# Swapping side chains on a minibinder for superoxide dismutase

The target is superoxide dismutase from a Solirubrobacterales bacterium, possibly just one domain of it.

Target sequence: MAGASVKVLAILRPRGASDVRAAIASHAVEELRALWQLYSQGTVREMYSPGGPGAILILETESPATAEALLEQLPLLANHVMALELIELRPFAALRMLFAEAGRD

Starting binder: MSEKKVIIFEFDLDGERFEVEVEVSADVDEEEVRKVFKELIELIKEDEDLREYIKENPDSIEIYLEQIFN

Structure prediction before any mutation:
Amino acid sequence: MAGASVKVLAILRPRGASDVRAAIASHAVEELRALWQLYSQGTVREMYSPGGPGAILILETESPATAEALLEQLPLLANHVMALELIELRPFAALRMLFAEAGRD
Amino acid sequence: MSEKKVIIFEFDLDGERFEVEVEVSADVDEEEVRKVFKELIELIKEDEDLREYIKENPDSIEIYLEQIFN
């Protein structure tokens, strides 16, 4: 019944203070190839540019750990050019518990 | 105020002509941008689904190159 997957927001940003543009350029084609594979497989559902260097991805995987393992294989993350932040996304309805009426339970 | 320059790229996918304007930092080596562009186009041409994606979203190439060089 529950072939559960989780929705994960991934934010990729350049590491540190060094100029990473040459490193990004040197991996650009292989990075796109790897991202396209994940997209074609349905693992990456949406891809966005944040207006500067980096990427915002929406994934559906079995766990956040699975998403991390797959994304760490991307050339820019594997070579430590980019840093990764992952946020598990849950349905908004889970937040209703924070607004439950006084005196319930 | 950042100094920028524009490079115009043209390419064909399945007989359809596309043109993208890529704004990059003025100090970027234009030959480096062309090298990455050429390699991207070769990748795109070899994958039917990627070709179709780019035909539906041609500004994706502009955005990707600007992420690298702008």

Every structure and every change in binding here is computed, not measured.

## The helix bearing the target's Val29 and Trp36

Round 1. Does the E39W, D49V variant gain or lose affinity compared with the starting design, our template?

Prediction: It loses a great deal. In the template, the binder's Glu39 rests against the target's Val29, and its Asp49 grazes the target's Trp36. The variant cannot be placed reliably, so whether the bulky indole or the valine is responsible stays open.

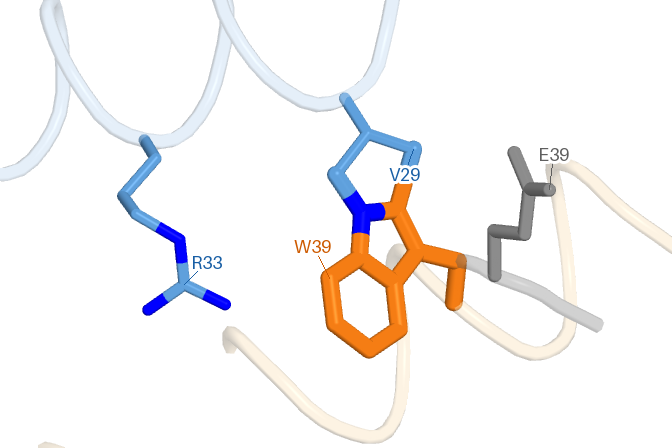
E39W beside the target's Val29 and Arg33, with the old side chain gray, the new one orange and target residues blue. The close-ups each come from a single predicted structure, whose polar contacts are dashed; only those that persist from model to model count as bonds in the text.

Round 2. If we swap in L43I and L50A, does the binder hold on any differently?

Prediction: Yes, it loses hold. The binder's Leu43 lies across the target's Val29, Leu32 and Arg33, while its Leu50 meets Trp36. Isoleucine branches earlier and alanine is much shorter, so nonpolar contact may suffer, though the variant's position is uncertain.

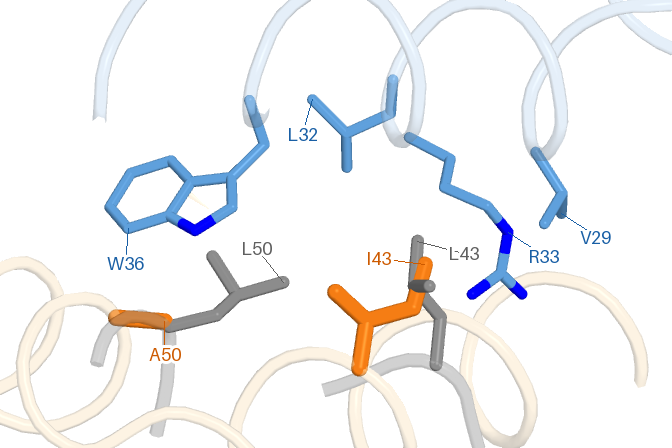
L43I and L50A with the target's Val29, Leu32, Arg33 and Trp36.

Round 3. Any binding benefit from L40A, D49E and E66S?

Prediction: No benefit, no harm. The binder's Leu40 sits against the target's Val29 and Leu32, which alanine only brushes. Glu49 skims the target's Trp36 and Ser40, and position 66 has no steady partner either way. The binder's Gln67 also loses its contacts, so the contacts don't explain the tie. The template stays.

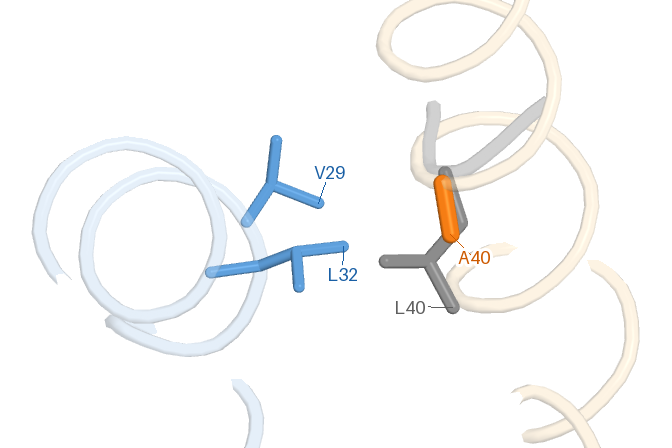
L40A with the target's Val29 and Leu32.

## The target's Ser49 loop and nearby helices

Round 4. Does the binder bind the target better with L40I and Q67L?

Prediction: No, about the same. The binder's Gln67 touches the target's Ser49 and hydrogen-bonds to the backbone of Gly52 and Gly54. Leucine cannot make those bonds and leans on Pro53 and Gly54 instead, perhaps a fair trade. Ile40 keeps the target's Leu32 but lets go of Val29. Neither swap is kept.

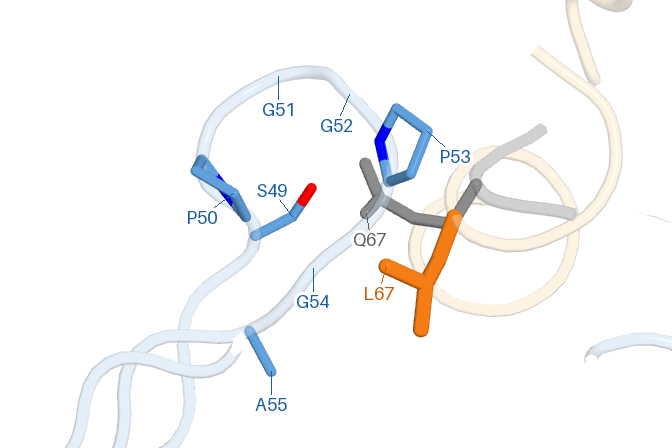
Q67L beside the target's loop from Ser49 to Ala55.

Round 5. Does the E32R, D47E, Q67E variant gain or lose affinity?

Prediction: It loses affinity, and no trustworthy complex emerges. In the template, the binder's Glu32 just reaches the target's Ala25, and its Asp47 hydrogen-bonds to Trp36. A longer acid might misalign that bond, and glutamate at 67 lacks the amide that can donate to backbone carbonyls. The template stands.

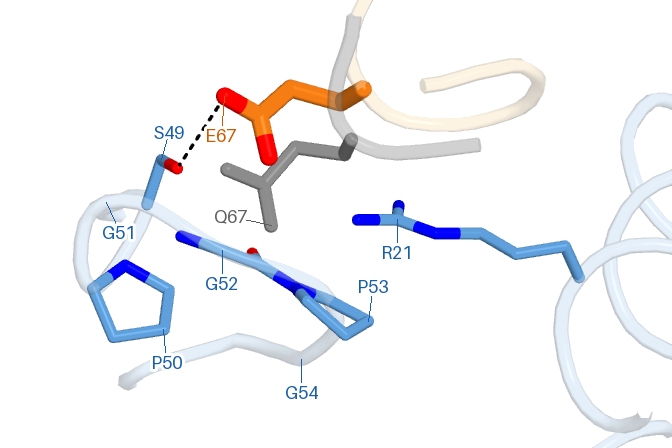
Q67E with the target's Arg21 and its Ser49 to Gly54 loop.

Round 6. If we swap in L43R, D49S and F69L, does the grip change?

Prediction: Yes, it weakens sharply. Arg43 would bring a positive charge to the target's Val29, Leu32 and Arg33, while Leu69 removes the ring that meets the target's Ala25. The binder's Asp49 was only marginally involved. With the docking unresolved, charge repulsion is just one possible cause.

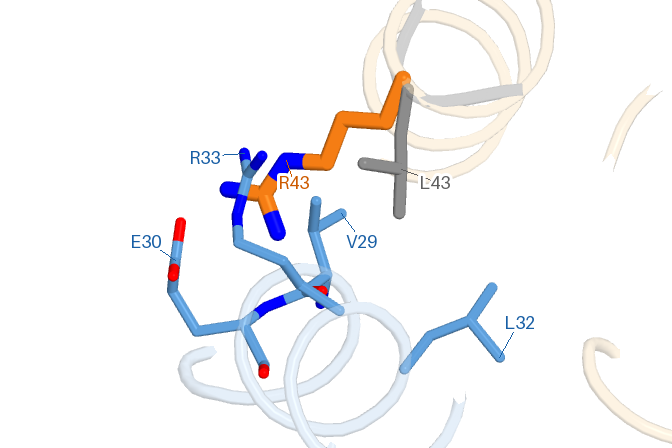
L43R, laid onto the template's pose, with the target's Val29, Glu30, Leu32 and Arg33.

Round 7. Any binding benefit from E66D, Q67L and N70D?

Prediction: None; the set is a liability. The binder's Glu66 has no steady partner, and its Asn70 only grazes the target's Arg21. Q67L again forfeits the loop hydrogen bonds, but round 4 tolerated that, which points toward the aspartates or the combination. No dependable structure settles it.

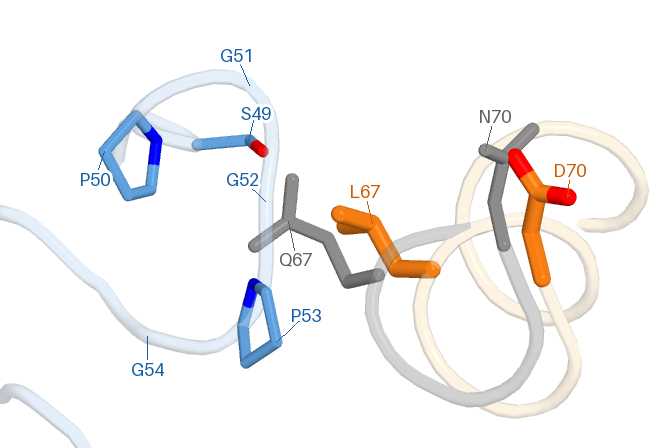
Q67L and N70D, shown with the target's Ser49 to Gly54 loop.

Round 8. Does the binder bind better with L43I, L50Y and I68Y?

Prediction: No, worse. The binder's Ile68 nestles against the target's Ile24 and Ala25, with a backbone hydrogen bond to Arg21. Tyrosine may be too big there, and the other swaps alter both leucines near the target's Leu32 and Trp36. The new contacts are uncertain, and nothing carries forward.

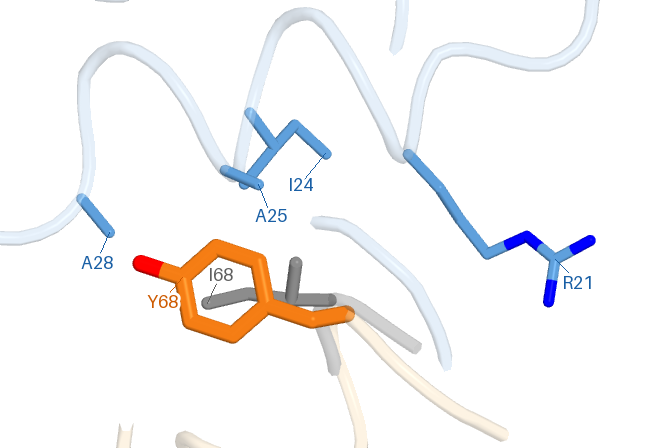
I68Y with the target's Arg21, Ile24, Ala25 and Ala28.

## Around the target's Leu32 and Trp36

Round 9. Does the L43M, L50I, E66D variant gain or lose affinity?

Prediction: It loses affinity and finds no clear placement. The binder's positions 43 and 50 stay nonpolar, so shape may matter against the target's Leu32 and Trp36. But E66D, though it lacks a target partner, also appeared in round 7's loss and cannot be cleared.

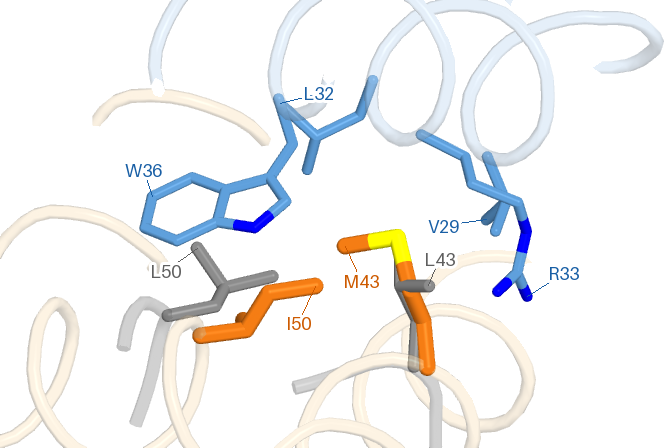
L43M and L50I with the target's Val29, Leu32, Arg33 and Trp36.

Round 10. If we swap in L43D, D47Y and N70W, does the binder hold on differently?

Prediction: Yes, far more weakly. Asp43 would put a short, charged group against the target's Val29 and Leu32, and Tyr47 replaces the acid bonded to Trp36. Trp70 adds bulk near the target's Arg21. Any of these could hurt, and the modelled complex is too doubtful to say which.

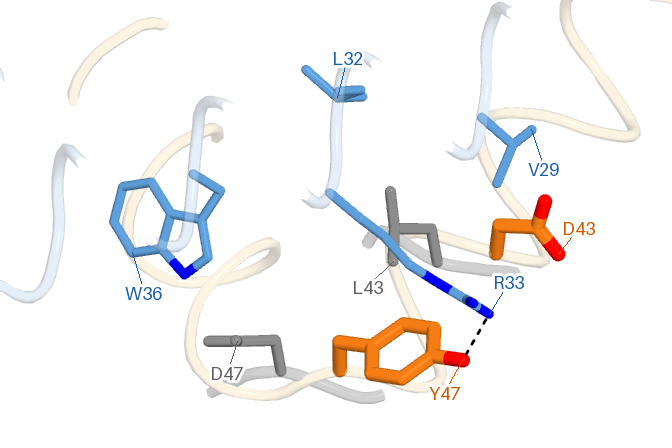
L43D and D47Y with the target's Val29, Leu32, Arg33 and Trp36.

Round 11. Any binding benefit from L50F, Y53F and I61L?

Prediction: Yes, a benefit. The binder's Leu50 met only the target's Trp36, whereas Phe50 reaches Leu32 as well, plausibly covering more nonpolar surface. Phe53 keeps tyrosine's contacts with the target's Trp36 and Tyr39, and position 61 stays out of steady contact. The binder's Gln67 gains a hydrogen bond to the target's Ser49, and Ile68 picks up Ala28. The swaps share the credit, and all enter the template.

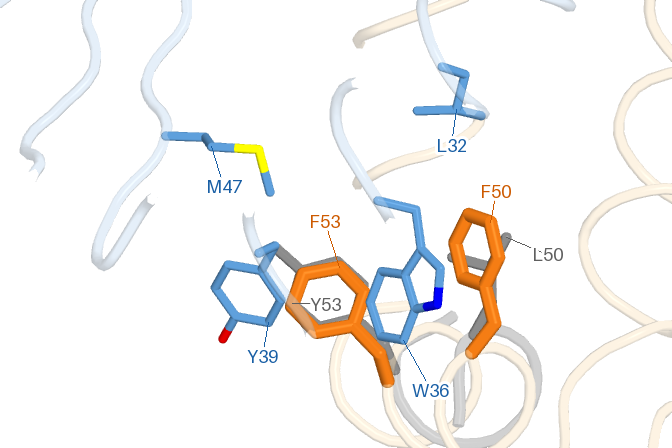
Y53F and L50F with the target's Leu32, Trp36, Tyr39 and Met47.

Round 12. Does the binder bind better with E39A, L40M and E46T?

Prediction: No, about the same. The binder's Ala39 still meets the target's Val29, while Met40 keeps Leu32 but drops Val29. Thr46 gives up glutamate's salt bridge to the target's Arg33. The binder's Tyr64 gains a hydrogen bond to the target's Leu32 backbone as Gln67 loses its bonds to Ser49 and Gly52. The salt bridge seems dispensable, and the template is unchanged.

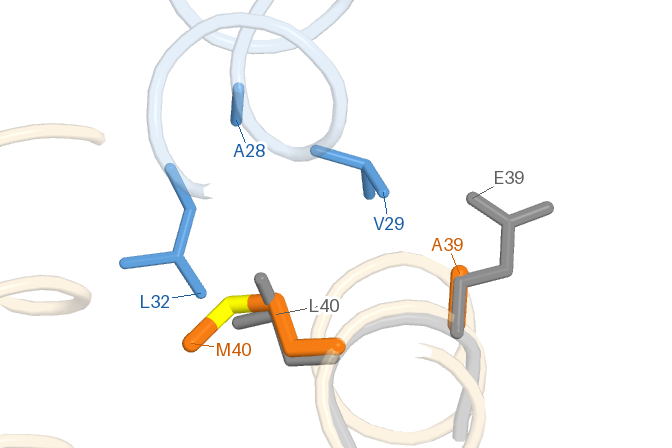
L40M and E39A with the target's Ala28, Val29 and Leu32.

Round 13. Does the L43F, Q67T, N70D variant gain or lose affinity?

Prediction: Neither; affinity is conserved. The binder's Phe43 adds the target's Trp36 to leucine's contacts with Leu32 and Arg33. Meanwhile, the short Thr67 loses the loop hydrogen bonds, and the binder's Leu40 slips off Leu32. Asp70, like asparagine, only skims the target's Arg21. Gains and losses may cancel, and the swaps are set aside.

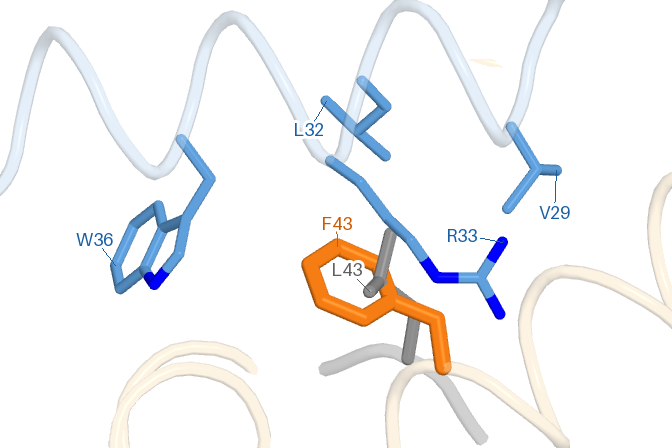
L43F with the target's Val29, Leu32, Arg33 and Trp36.

Round 14. If we swap in V36M, F50S and Q67H, does the hold change?

Prediction: Yes, it drops steeply, leaving no credible docking. Serine removes the binder's ring from the target's Leu32 and Trp36, my main suspect. However, Met36 also lengthens a side chain that brushed the target's Ala28, and His67 may not reproduce glutamine's loop bonds.

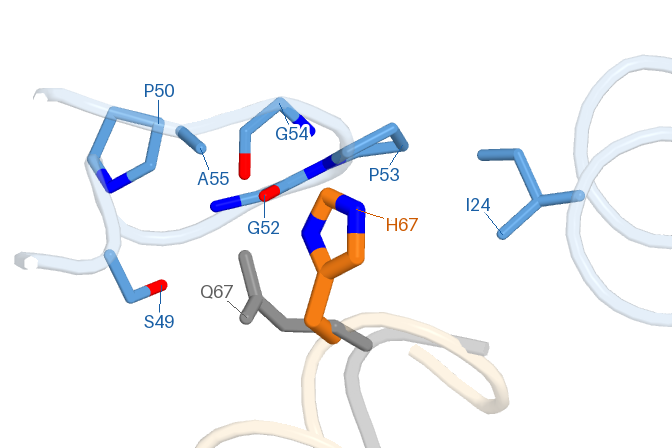
Q67H with the target's Ile24, Ser49, Gly52, Pro53 and Gly54.

Round 15. Any binding benefit from E46K, D47I and F53W?

Prediction: None; it is a serious liability. Lys46 would face the target's Arg33 with a like charge, Ile47's side chain cannot hydrogen-bond to Trp36, and Trp53 may crowd the target's Trp36 and Tyr39. These are inferences from the template, which stays, since the variant's placement is unreliable.

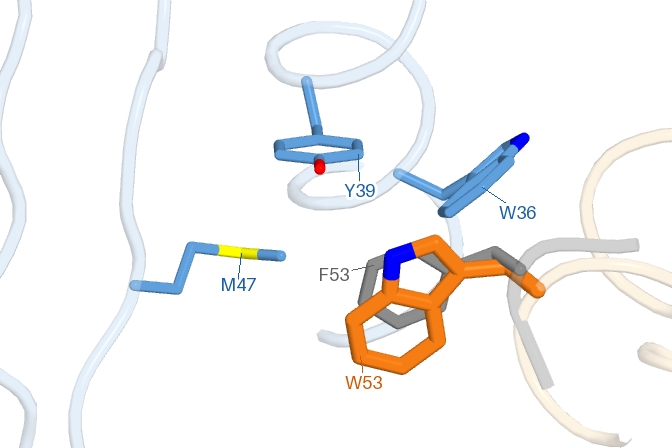
F53W with the target's Trp36, Tyr39 and Met47.

## The target's Arg21 to Val29 stretch

Round 16. Does the binder bind better with S2G and E39D?

Prediction: Yes, better. The binder's position 2 makes no steady target contact, and the shorter Asp39 draws back from the target's Val29. Elsewhere, the binder's Val28 now meets the target's Arg21, while Ile68 loses Ala28. These shifts don't clearly explain the gain. Both swaps join the template.

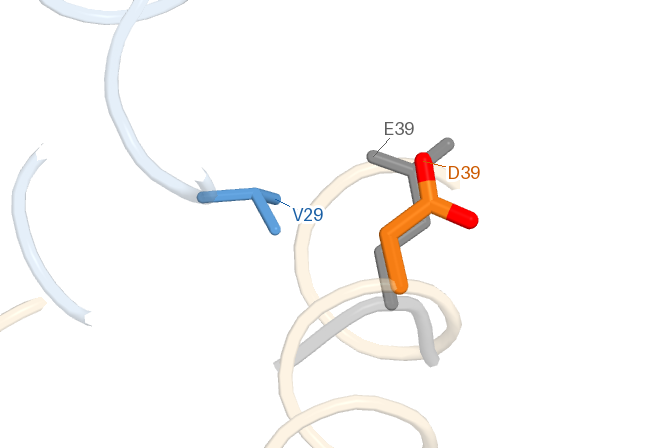
E39D with the target's Val29.

Round 17. Does the V36L, F69Y variant gain or lose affinity?

Prediction: It gains affinity. The binder's Val36 only grazed the target's Ala25, Ala28 and Val29, but the longer Leu36 settles onto Ala28, perhaps filling a gap. Tyr69 retains phenylalanine's contacts with the target's Arg21 and Ala25. Neither swap is tested alone, and both are carried forward.

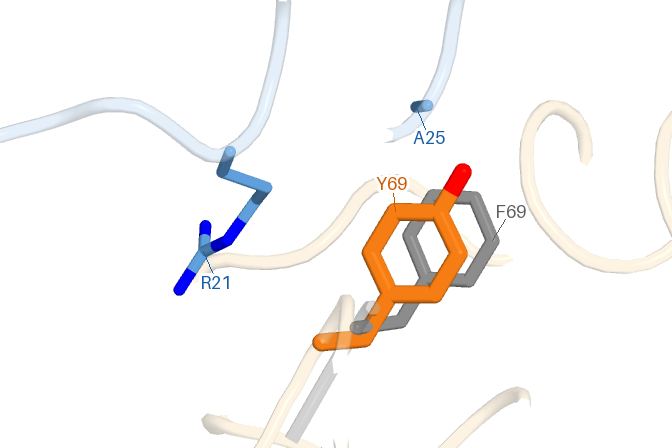
F69Y with the target's Arg21 and Ala25.

Round 18. If we swap in I63R and Y69L, does the binder hold on any differently?

Prediction: Yes, it loses much of its hold. The binder's Leu69 no longer steadily reaches the target's Arg21 or Ala25, and Arg63 loses isoleucine's light touch on Ser49. The binder's Ser25 loses a hydrogen bond to Arg21, and Gln67 parts from Ser49 and Gly52, although Ile68 regains Ala28. Leucine at 69 also featured in round 6's large loss, suggesting that the ring matters.

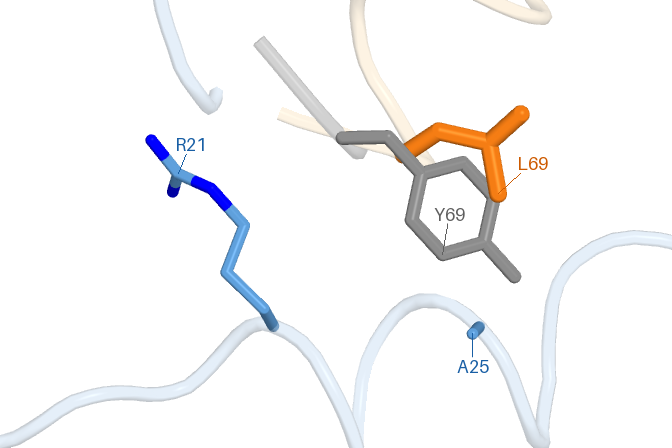
Y69L with the target's Arg21 and Ala25.

## What this target wants

The best design comes from round 17 and carries S2G, V36L, E39D, L50F, Y53F, I61L and F69Y. It is predicted to bind far better than the start, with a confidently modelled interface.

Final binder: MGEKKVIIFEFDLDGERFEVEVEVSADVDEEEVRKLFKDLIELIKEDEDFREFIKENPDSLEIYLEQIYN

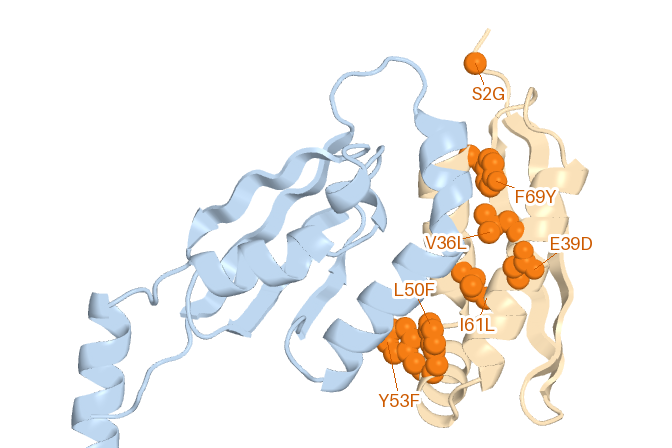
The final complex, with the target pale blue, the binder pale orange and side chains that differ from the start as orange spheres.

The predictions favor nonpolar cover along the target's Ala28 to Tyr39 helix. On the binder, that means phenylalanine at 50 and 53 around Trp36, leucine at 36 against Ala28, and leucine or phenylalanine at 43 against Leu32 and Arg33. Position 40 is more forgiving. The binder's Tyr64, never varied, contacts the target's Ala28 and Leu32 and bonds to the Ala28 backbone.

Toward the target's Arg21, Ile24 and Ala25, the models favor the binder's Ile68 and an aromatic ring at 69. Polar contacts complete the interface: the binder's Ser25 and Asp27 engage Arg21, Asp47 bonds to Trp36, and Gln67 bonds to the glycine-rich loop, though it is sometimes replaceable.

The predictions disfavor charge at the binder's position 43, small residues at 50, leucine at 69 and replacing Asp47. Each of those swaps came with others, so these cautions remain inferences.